# Editing a nanobody against a helix-turn-helix protein from Posidoniimonas corsicana

Target sequence: MAREAEMDEQEAAFADKVRQLMQEQGKSQIELGEQMGVSQSAISNMLSRKCRPQRRTIDRAAEALGVPPTDLWPSYCSDDDSE

Starting nanobody: QVQLQESGGGLVQAGGSLRLSCAASGSISSIRAMGWYRQAPGKEREFVAGINRVGGTIYADSVKGRFTISRDNAKNTVYLQMNSLKPEDTAVYYCAVLDEGVRFYELRNAEAAAYWGQGTQVTVSS

Backbone model:
């Protein structure tokens, strides 16, 4: 129950934080997609919370937006040799 | 080994604009991000703006909306367009390259930089 609610909160917070950063930076979905190597549709789906972001998606978004991955996904683990 | 050459500093009146340039040479294939820092007399060096290979940008709050960092990938040159300058912007401005193995957002800390330019003076008169 608490873990399920916590995961739902991270999904909501991910999309909200990405939108916030895009707005602050004046960055469109097309621009973010170019910087992440995905289509605008993929960005739109990411922001609609249709699925949990993959680690790679979190990494690429964090790099494009210039924030720590933990700002986007608090339970992010950036370690060197874990799967 | 990376060498950085800054240019574009000078004296300008409050409300004016300047554009700084920083050209990188040497072992440039590994450069993942570059940034600008500044140091006013008696103060610590502080982050101003950064840009990475994919075009992501970060800015200090004090310059957001007034300064714009950009990059010419073909020339390995970054630019800092400084508009609406204030006397508080008076400082020596340094270009720097992000250390390998350090994440882009870490450029906010000067310790994240591996290579530094010699600096260019910007003076904003009231």
């Amino acid at each position: 129950m608490a873990r399920e609610a916590e995961m739902d909160e991270q999904e909501a917070a991910f999309a909200d934080k990405v939108r916030q950063l895009m707005q602050e930076q004046g960055k469109s979905q097309i621009e973010l997609g170019e910087q992440m190597g995905v289509s605008q549709s993929a960005i739109s789906n990411m922001l609609s919370r249709k699925c949990r972001p993959q680690r790679r998606t979190i990494d690429r978004a964090a790099e494009a937006l210039g924030v720590p991955p933990t700002d986007l996904w608090p339970s992010y683990c950036s370690d060197d040799d874990s799967e | 080994q990376v060498q950085l050459q800054e240019s574009g500093g000078g004296l300008v009146q409050a409300g004016g604009s300047l554009r700084l340039s920083c050209a990188a040479s040497g072992s440039i294939s590994s450069i993942r991000a570059m940034g600008w820092y500044r140091q006013a007399p008696g103060k610590e060096r502080e982050f101003v703006a950064g840009i990475n290979r994919v075009g992501g940008t970060i800015y200090a709050d004090s310059v957001k909306g007034r300064f714009t960092i950009s990059r010419d990938n073909a020339k390995n040159t970054v630019y800092l367009q400084m508009n609406s300058l204030k006397p508080e912007d008076t400082a020596v401005y340094y270009c720097a390259v992000l250390d390998e193995g350090v994440r882009f957002y870490e450029l906010r800390n000067a310790e994240a930089a591996a290579y530094w330019g010699q600096g260019t003076q910007v003076t904003v008169s009231s």

The site spans the target's helical residues Gln35, Asp59, Glu63, Ala64 and Pro69 and its loop residues Gly66, Val67, Pro68 and Tyr76. The nanobody meets it with two loops, CDR2 and CDR3. Numbering runs sequentially along each chain, without an antibody scheme.

Every structure and effect here comes from computation, not measurement. Each mutant is built from, and compared with, the best design so far.

## Glycine 101 to serine, arginine 103 to leucine

Q: What do these CDR3 edits do to binding?

A: Predicted binding weakens, and the mutant cannot be placed reliably. Gly101 has no lasting contact, but Arg103 forms a salt bridge with the target's Asp59 and rests against its Pro69. Uncharged leucine cannot make that bridge, though either edit could be responsible.

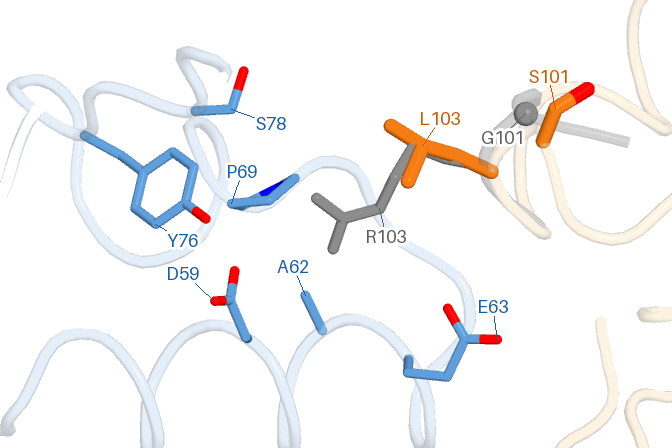
Arginine 103 to leucine and glycine 101 to serine, overlaid on the earlier pose near Asp59 and Pro69, with old side chains gray, new ones orange and target residues blue. Dashes in these pictures mark polar contacts in a single prediction; the text follows the consensus of the predictions, so the two can differ.

## Glycine 55 to valine, arginine 108 to proline

Q: Does binding get better or worse with this pair?

A: Worse, most likely, with no dependable pose. Gly55 in CDR2 hydrogen-bonds through its backbone to the target's Gln35, and Arg108 in CDR3 bonds to the backbone of the target's Gly66. Valine and proline both restrict a loop's shape, and proline cannot donate a hydrogen bond. Their effects cannot be separated.

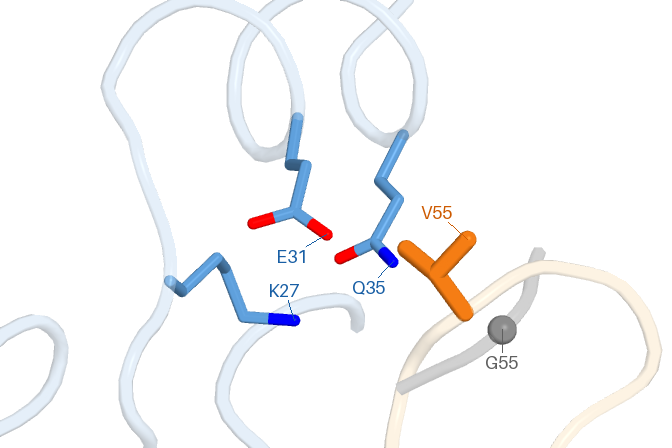
Glycine 55 to valine, overlaid on the earlier pose near Gln35.

## Arginine 103 to phenylalanine

Q: Is this edit a gain or a loss?

A: A predicted loss, and the pose becomes uncertain. A ring might cover the target's Pro69 but offers Asp59 no opposite charge. With only this position changed, the result suggests that the salt bridge matters.

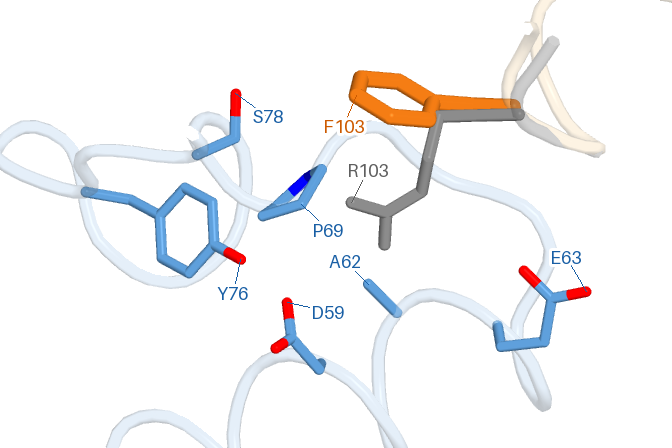
Arginine 103 to phenylalanine, overlaid on the earlier pose near Asp59 and Pro69.

## Arginine 108 to glutamine

Q: Would this edit compromise the nanobody's hold?

A: Yes, the predicted hold loosens, and no clear pose emerges. Glutamine can donate hydrogen bonds, but it is shorter and neutral, so it may not replace arginine's bond to the target's Gly66 backbone.

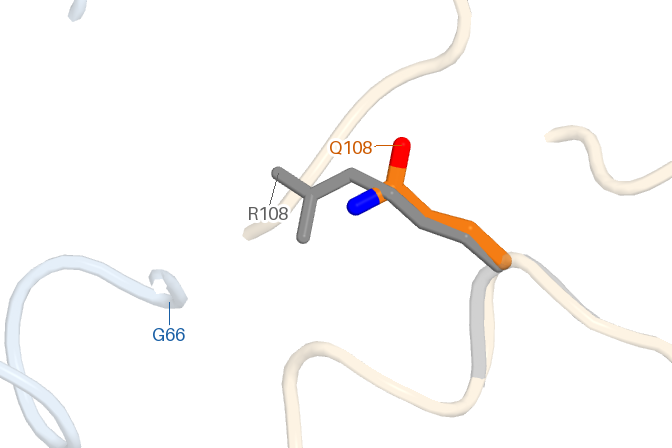
Arginine 108 to glutamine, overlaid on the earlier pose near Gly66.

## Asparagine 109 to tyrosine

Q: What affinity change is expected?

A: A decrease, with the placement in doubt. Asn109 has no persistent target contact, so contacts do not explain this. The bulky ring may disturb the shape of CDR3.

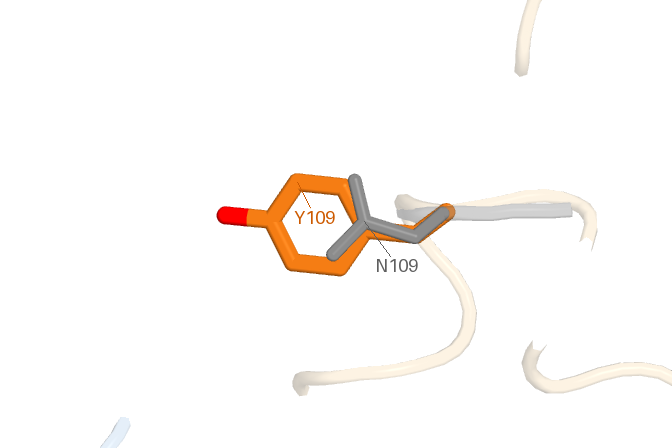
Asparagine 109 to tyrosine, with no target residue close enough to draw.

## Valine 54 to serine

Q: Is this good or bad for binding?

A: Bad, in the prediction, which finds no trustworthy pose. Val54 in CDR2 lies against the target's Gln35. Small, polar serine probably supplies too little nonpolar surface there.

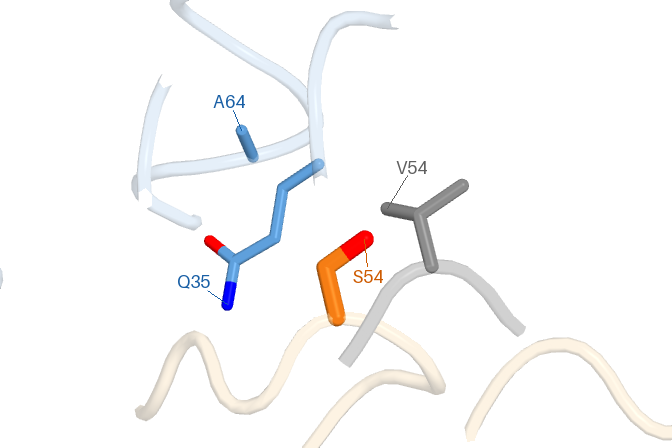
Valine 54 to serine, near Gln35 and Ala64.

## Valine 54 to asparagine, isoleucine 58 to tyrosine

Q: What consequence do these CDR2 edits have?

A: Modelled binding becomes weaker, and the pose is unsettled. Asparagine again puts a polar group where valine meets the target's Gln35, while tyrosine may crowd the spot where Ile58 meets the target's Gly66. Either could contribute.

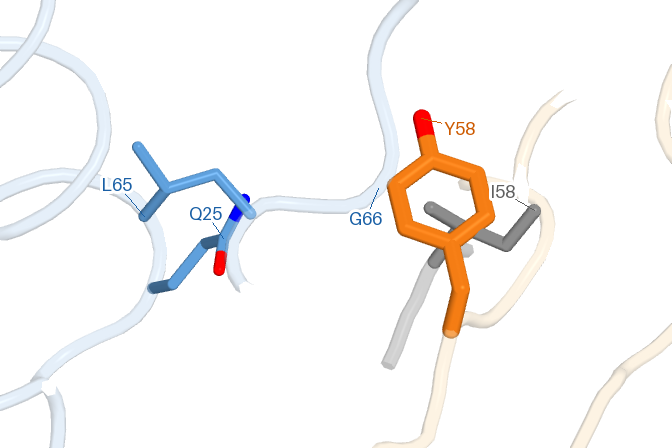
Isoleucine 58 to tyrosine, near Leu65 and Gly66.

## Glycine 56 to alanine, alanine 112 to serine

Q: Does binding get better or worse with this pair?

A: Better, most likely. Gly56 in CDR2 only grazes the target's Gln35 and Ala64, whereas alanine settles against Ala64. The nanobody's Phe104 also gains a backbone hydrogen bond to the target's Glu63. Position 112 in CDR3 has no regular contact before or after. A methyl group filling a small gap is a plausible cause, though not isolated. Both edits carry forward.

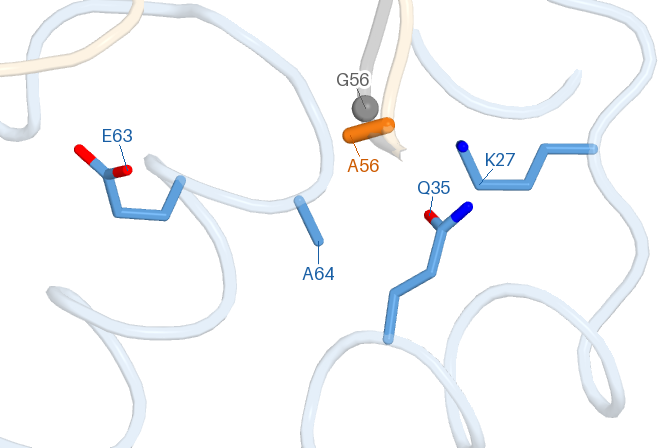
Glycine 56 to alanine, near Gln35 and Ala64.

## Arginine 103 to tryptophan

Q: Is this edit a gain or a loss?

A: A large predicted loss, leaving no reliable pose. Besides meeting the target's Asp59 and Pro69, Arg103 now hydrogen-bonds to its Tyr76. Like leucine and phenylalanine, tryptophan lacks the positive charge that this pocket seems to need.

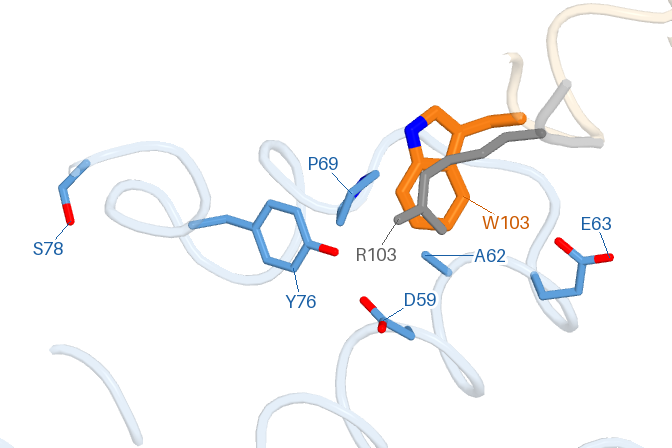
Arginine 103 to tryptophan, near Asp59, Pro69 and Tyr76.

## Arginine 32 to glycine, glycine 55 to leucine

Q: Would these edits compromise the hold?

A: Unlikely; it is predicted to tighten. Arg32 in CDR1 forms a salt bridge with the target's Glu63, which glycine gives up. Position 55, by now only brushing the target's Gln35, regains its backbone hydrogen bond as leucine. Neither edit can take sole credit, but this salt bridge appears dispensable. Both carry forward.

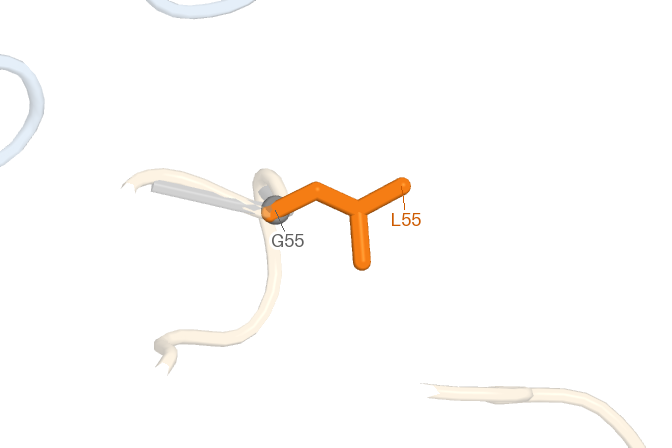
Glycine 55 to leucine, with no target residue close enough to draw.

## Glutamate 106 to leucine

Q: What affinity change is expected?

A: An increase, and the edit is kept. Neither residue at this CDR3 position holds a target contact, so contacts give no explanation. Removing a negative charge might ease the approach to a site bearing Asp59 and Glu63.

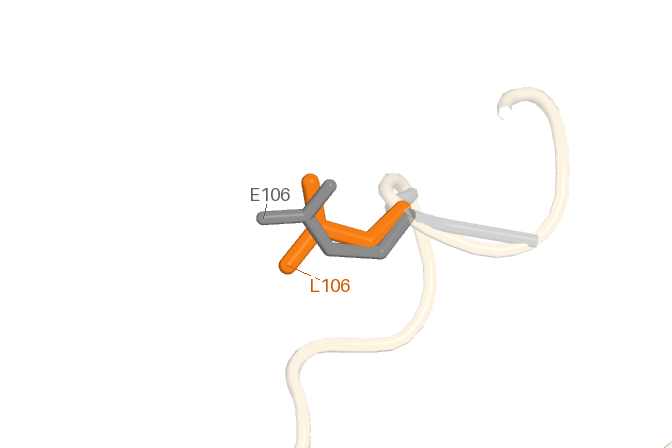
Glutamate 106 to leucine, with no target residue close enough to draw.

## Phenylalanine 104 to tryptophan

Q: Is this good or bad for binding?

A: Very bad, as modelled, with no credible pose. Phe104 in CDR3 lies against the target's Glu63 and Gly66, and its backbone bonds to Glu63. The larger double ring probably does not fit.

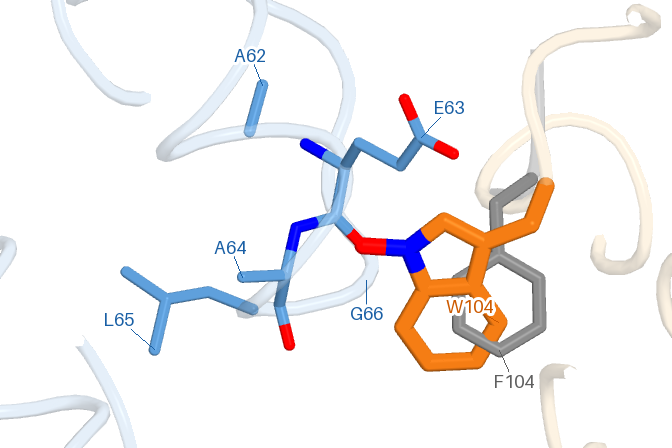
Phenylalanine 104 to tryptophan, near Glu63 and Gly66.

## Leucine 55 to phenylalanine, phenylalanine 104 to isoleucine

Q: What do these edits do to binding?

A: Predicted binding weakens. In the best design so far, Leu55 only skims the target's Gln35, and phenylalanine does likewise. Ile104 keeps the Glu63 contacts but no longer reaches Gly66. The nanobody's Arg108 loses its Gly66 bond, and its Asn52 shifts its hydrogen bond from Glu63's backbone to the side chain. Poorer coverage of Gly66 may explain the drop.

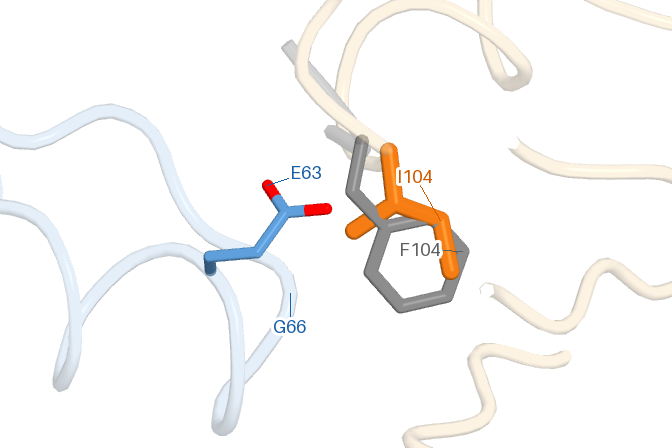
Phenylalanine 104 to isoleucine, near Glu63 and Gly66.

## Asparagine 52 to histidine, phenylalanine 104 to asparagine

Q: Does binding get better or worse with this pair?

A: Much worse, most likely, and the mutant cannot be placed with confidence. Asn52 in CDR2 bonds to the target's Glu63 backbone, a geometry histidine may not match. Asparagine at 104 removes the ring covering Glu63 and Gly66. Either change could be costly.

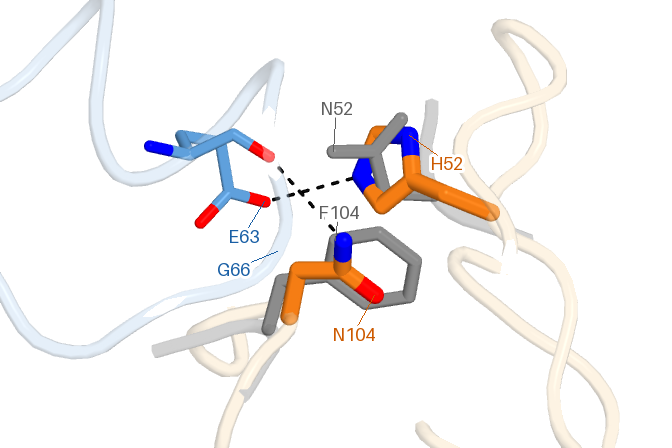
Phenylalanine 104 to asparagine and asparagine 52 to histidine, near Glu63 and Gly66.

## Leucine 55 to tyrosine, isoleucine 58 to threonine

Q: Is this pair a gain or a loss?

A: A predicted loss. Tyrosine, like leucine, hardly reaches the target's Gln35. Smaller, polar threonine loses Ile58's contact with the target's Gly66, and Arg108's bond there also disappears. Again the decline accompanies a looser grip on Gly66, though neither edit is isolated.

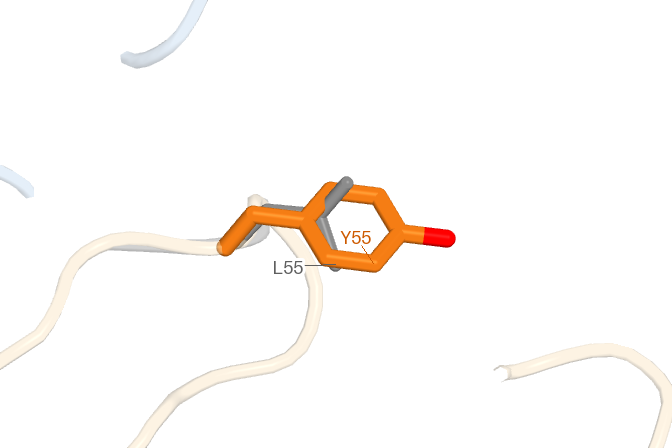
Leucine 55 to tyrosine, with no target residue close enough to draw.

## Alanine 56 to threonine

Q: Would this edit compromise the hold?

A: Yes, severely, in the prediction. Threonine keeps alanine's contact with the target's Ala64, touches Leu65, and hydrogen-bonds to Gln35 and the Ala64 backbone. However, the nanobody's Ile58 lifts off Gly66, and its Phe104 stops lying against Glu63. The larger side chain seems to win local contacts by displacing more valuable ones.

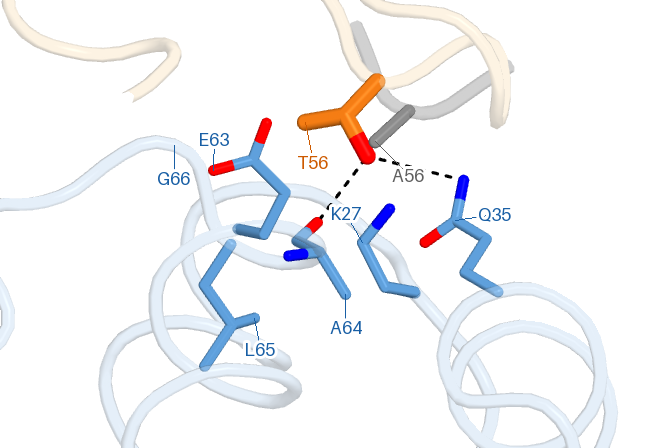
Alanine 56 to threonine, near Gln35, Ala64 and Leu65.

## The best design and what the target wants

The best design overall combines arginine 32 to glycine, glycine 55 to leucine, glycine 56 to alanine, glutamate 106 to leucine and alanine 112 to serine. Its predicted binding is far better than the starting nanobody's, with moderate confidence in the interface.

Final nanobody: QVQLQESGGGLVQAGGSLRLSCAASGSISSIGAMGWYRQAPGKEREFVAGINRVLATIYADSVKGRFTISRDNAKNTVYLQMNSLKPEDTAVYYCAVLDEGVRFYLLRNAESAAYWGQGTQVTVSS

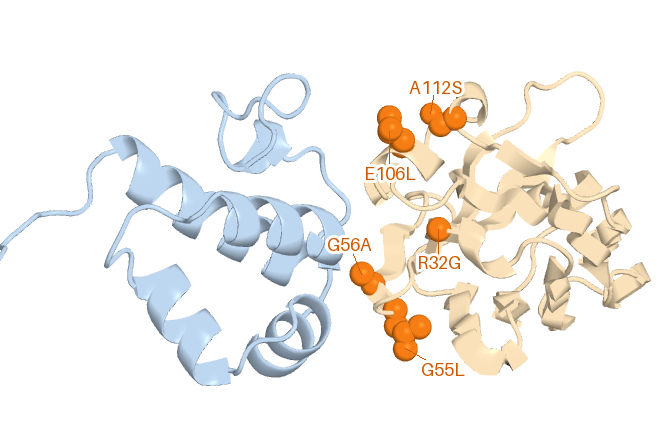
The final complex, with the target pale blue, the nanobody pale orange and side chains that differ from the start as orange spheres.

In CDR3, the predictions favor a long, positive arginine at 103 for the target's Asp59, Pro69 and Tyr76, a phenylalanine-sized ring at 104 over Glu63 and Gly66, and arginine at 108 for the Gly66 backbone. Tyr105 covers the target's Val67 and Pro68, but no mutant tests it. Away from direct contact, leucine is preferred to glutamate at 106, and asparagine to tyrosine at 109.

In CDR2, they favor nonpolar valine at 54 beside Gln35 and a small alanine at 56 against Ala64. Asn52, bonding to Glu63's backbone, and Ile58, against Gly66, also seem worth keeping, though both are changed only in paired edits.

They disfavor uncharged replacements for either arginine, a polar residue at 54, extra bulk at 56 or 104, and edits that loosen the contacts around the target's Gly66.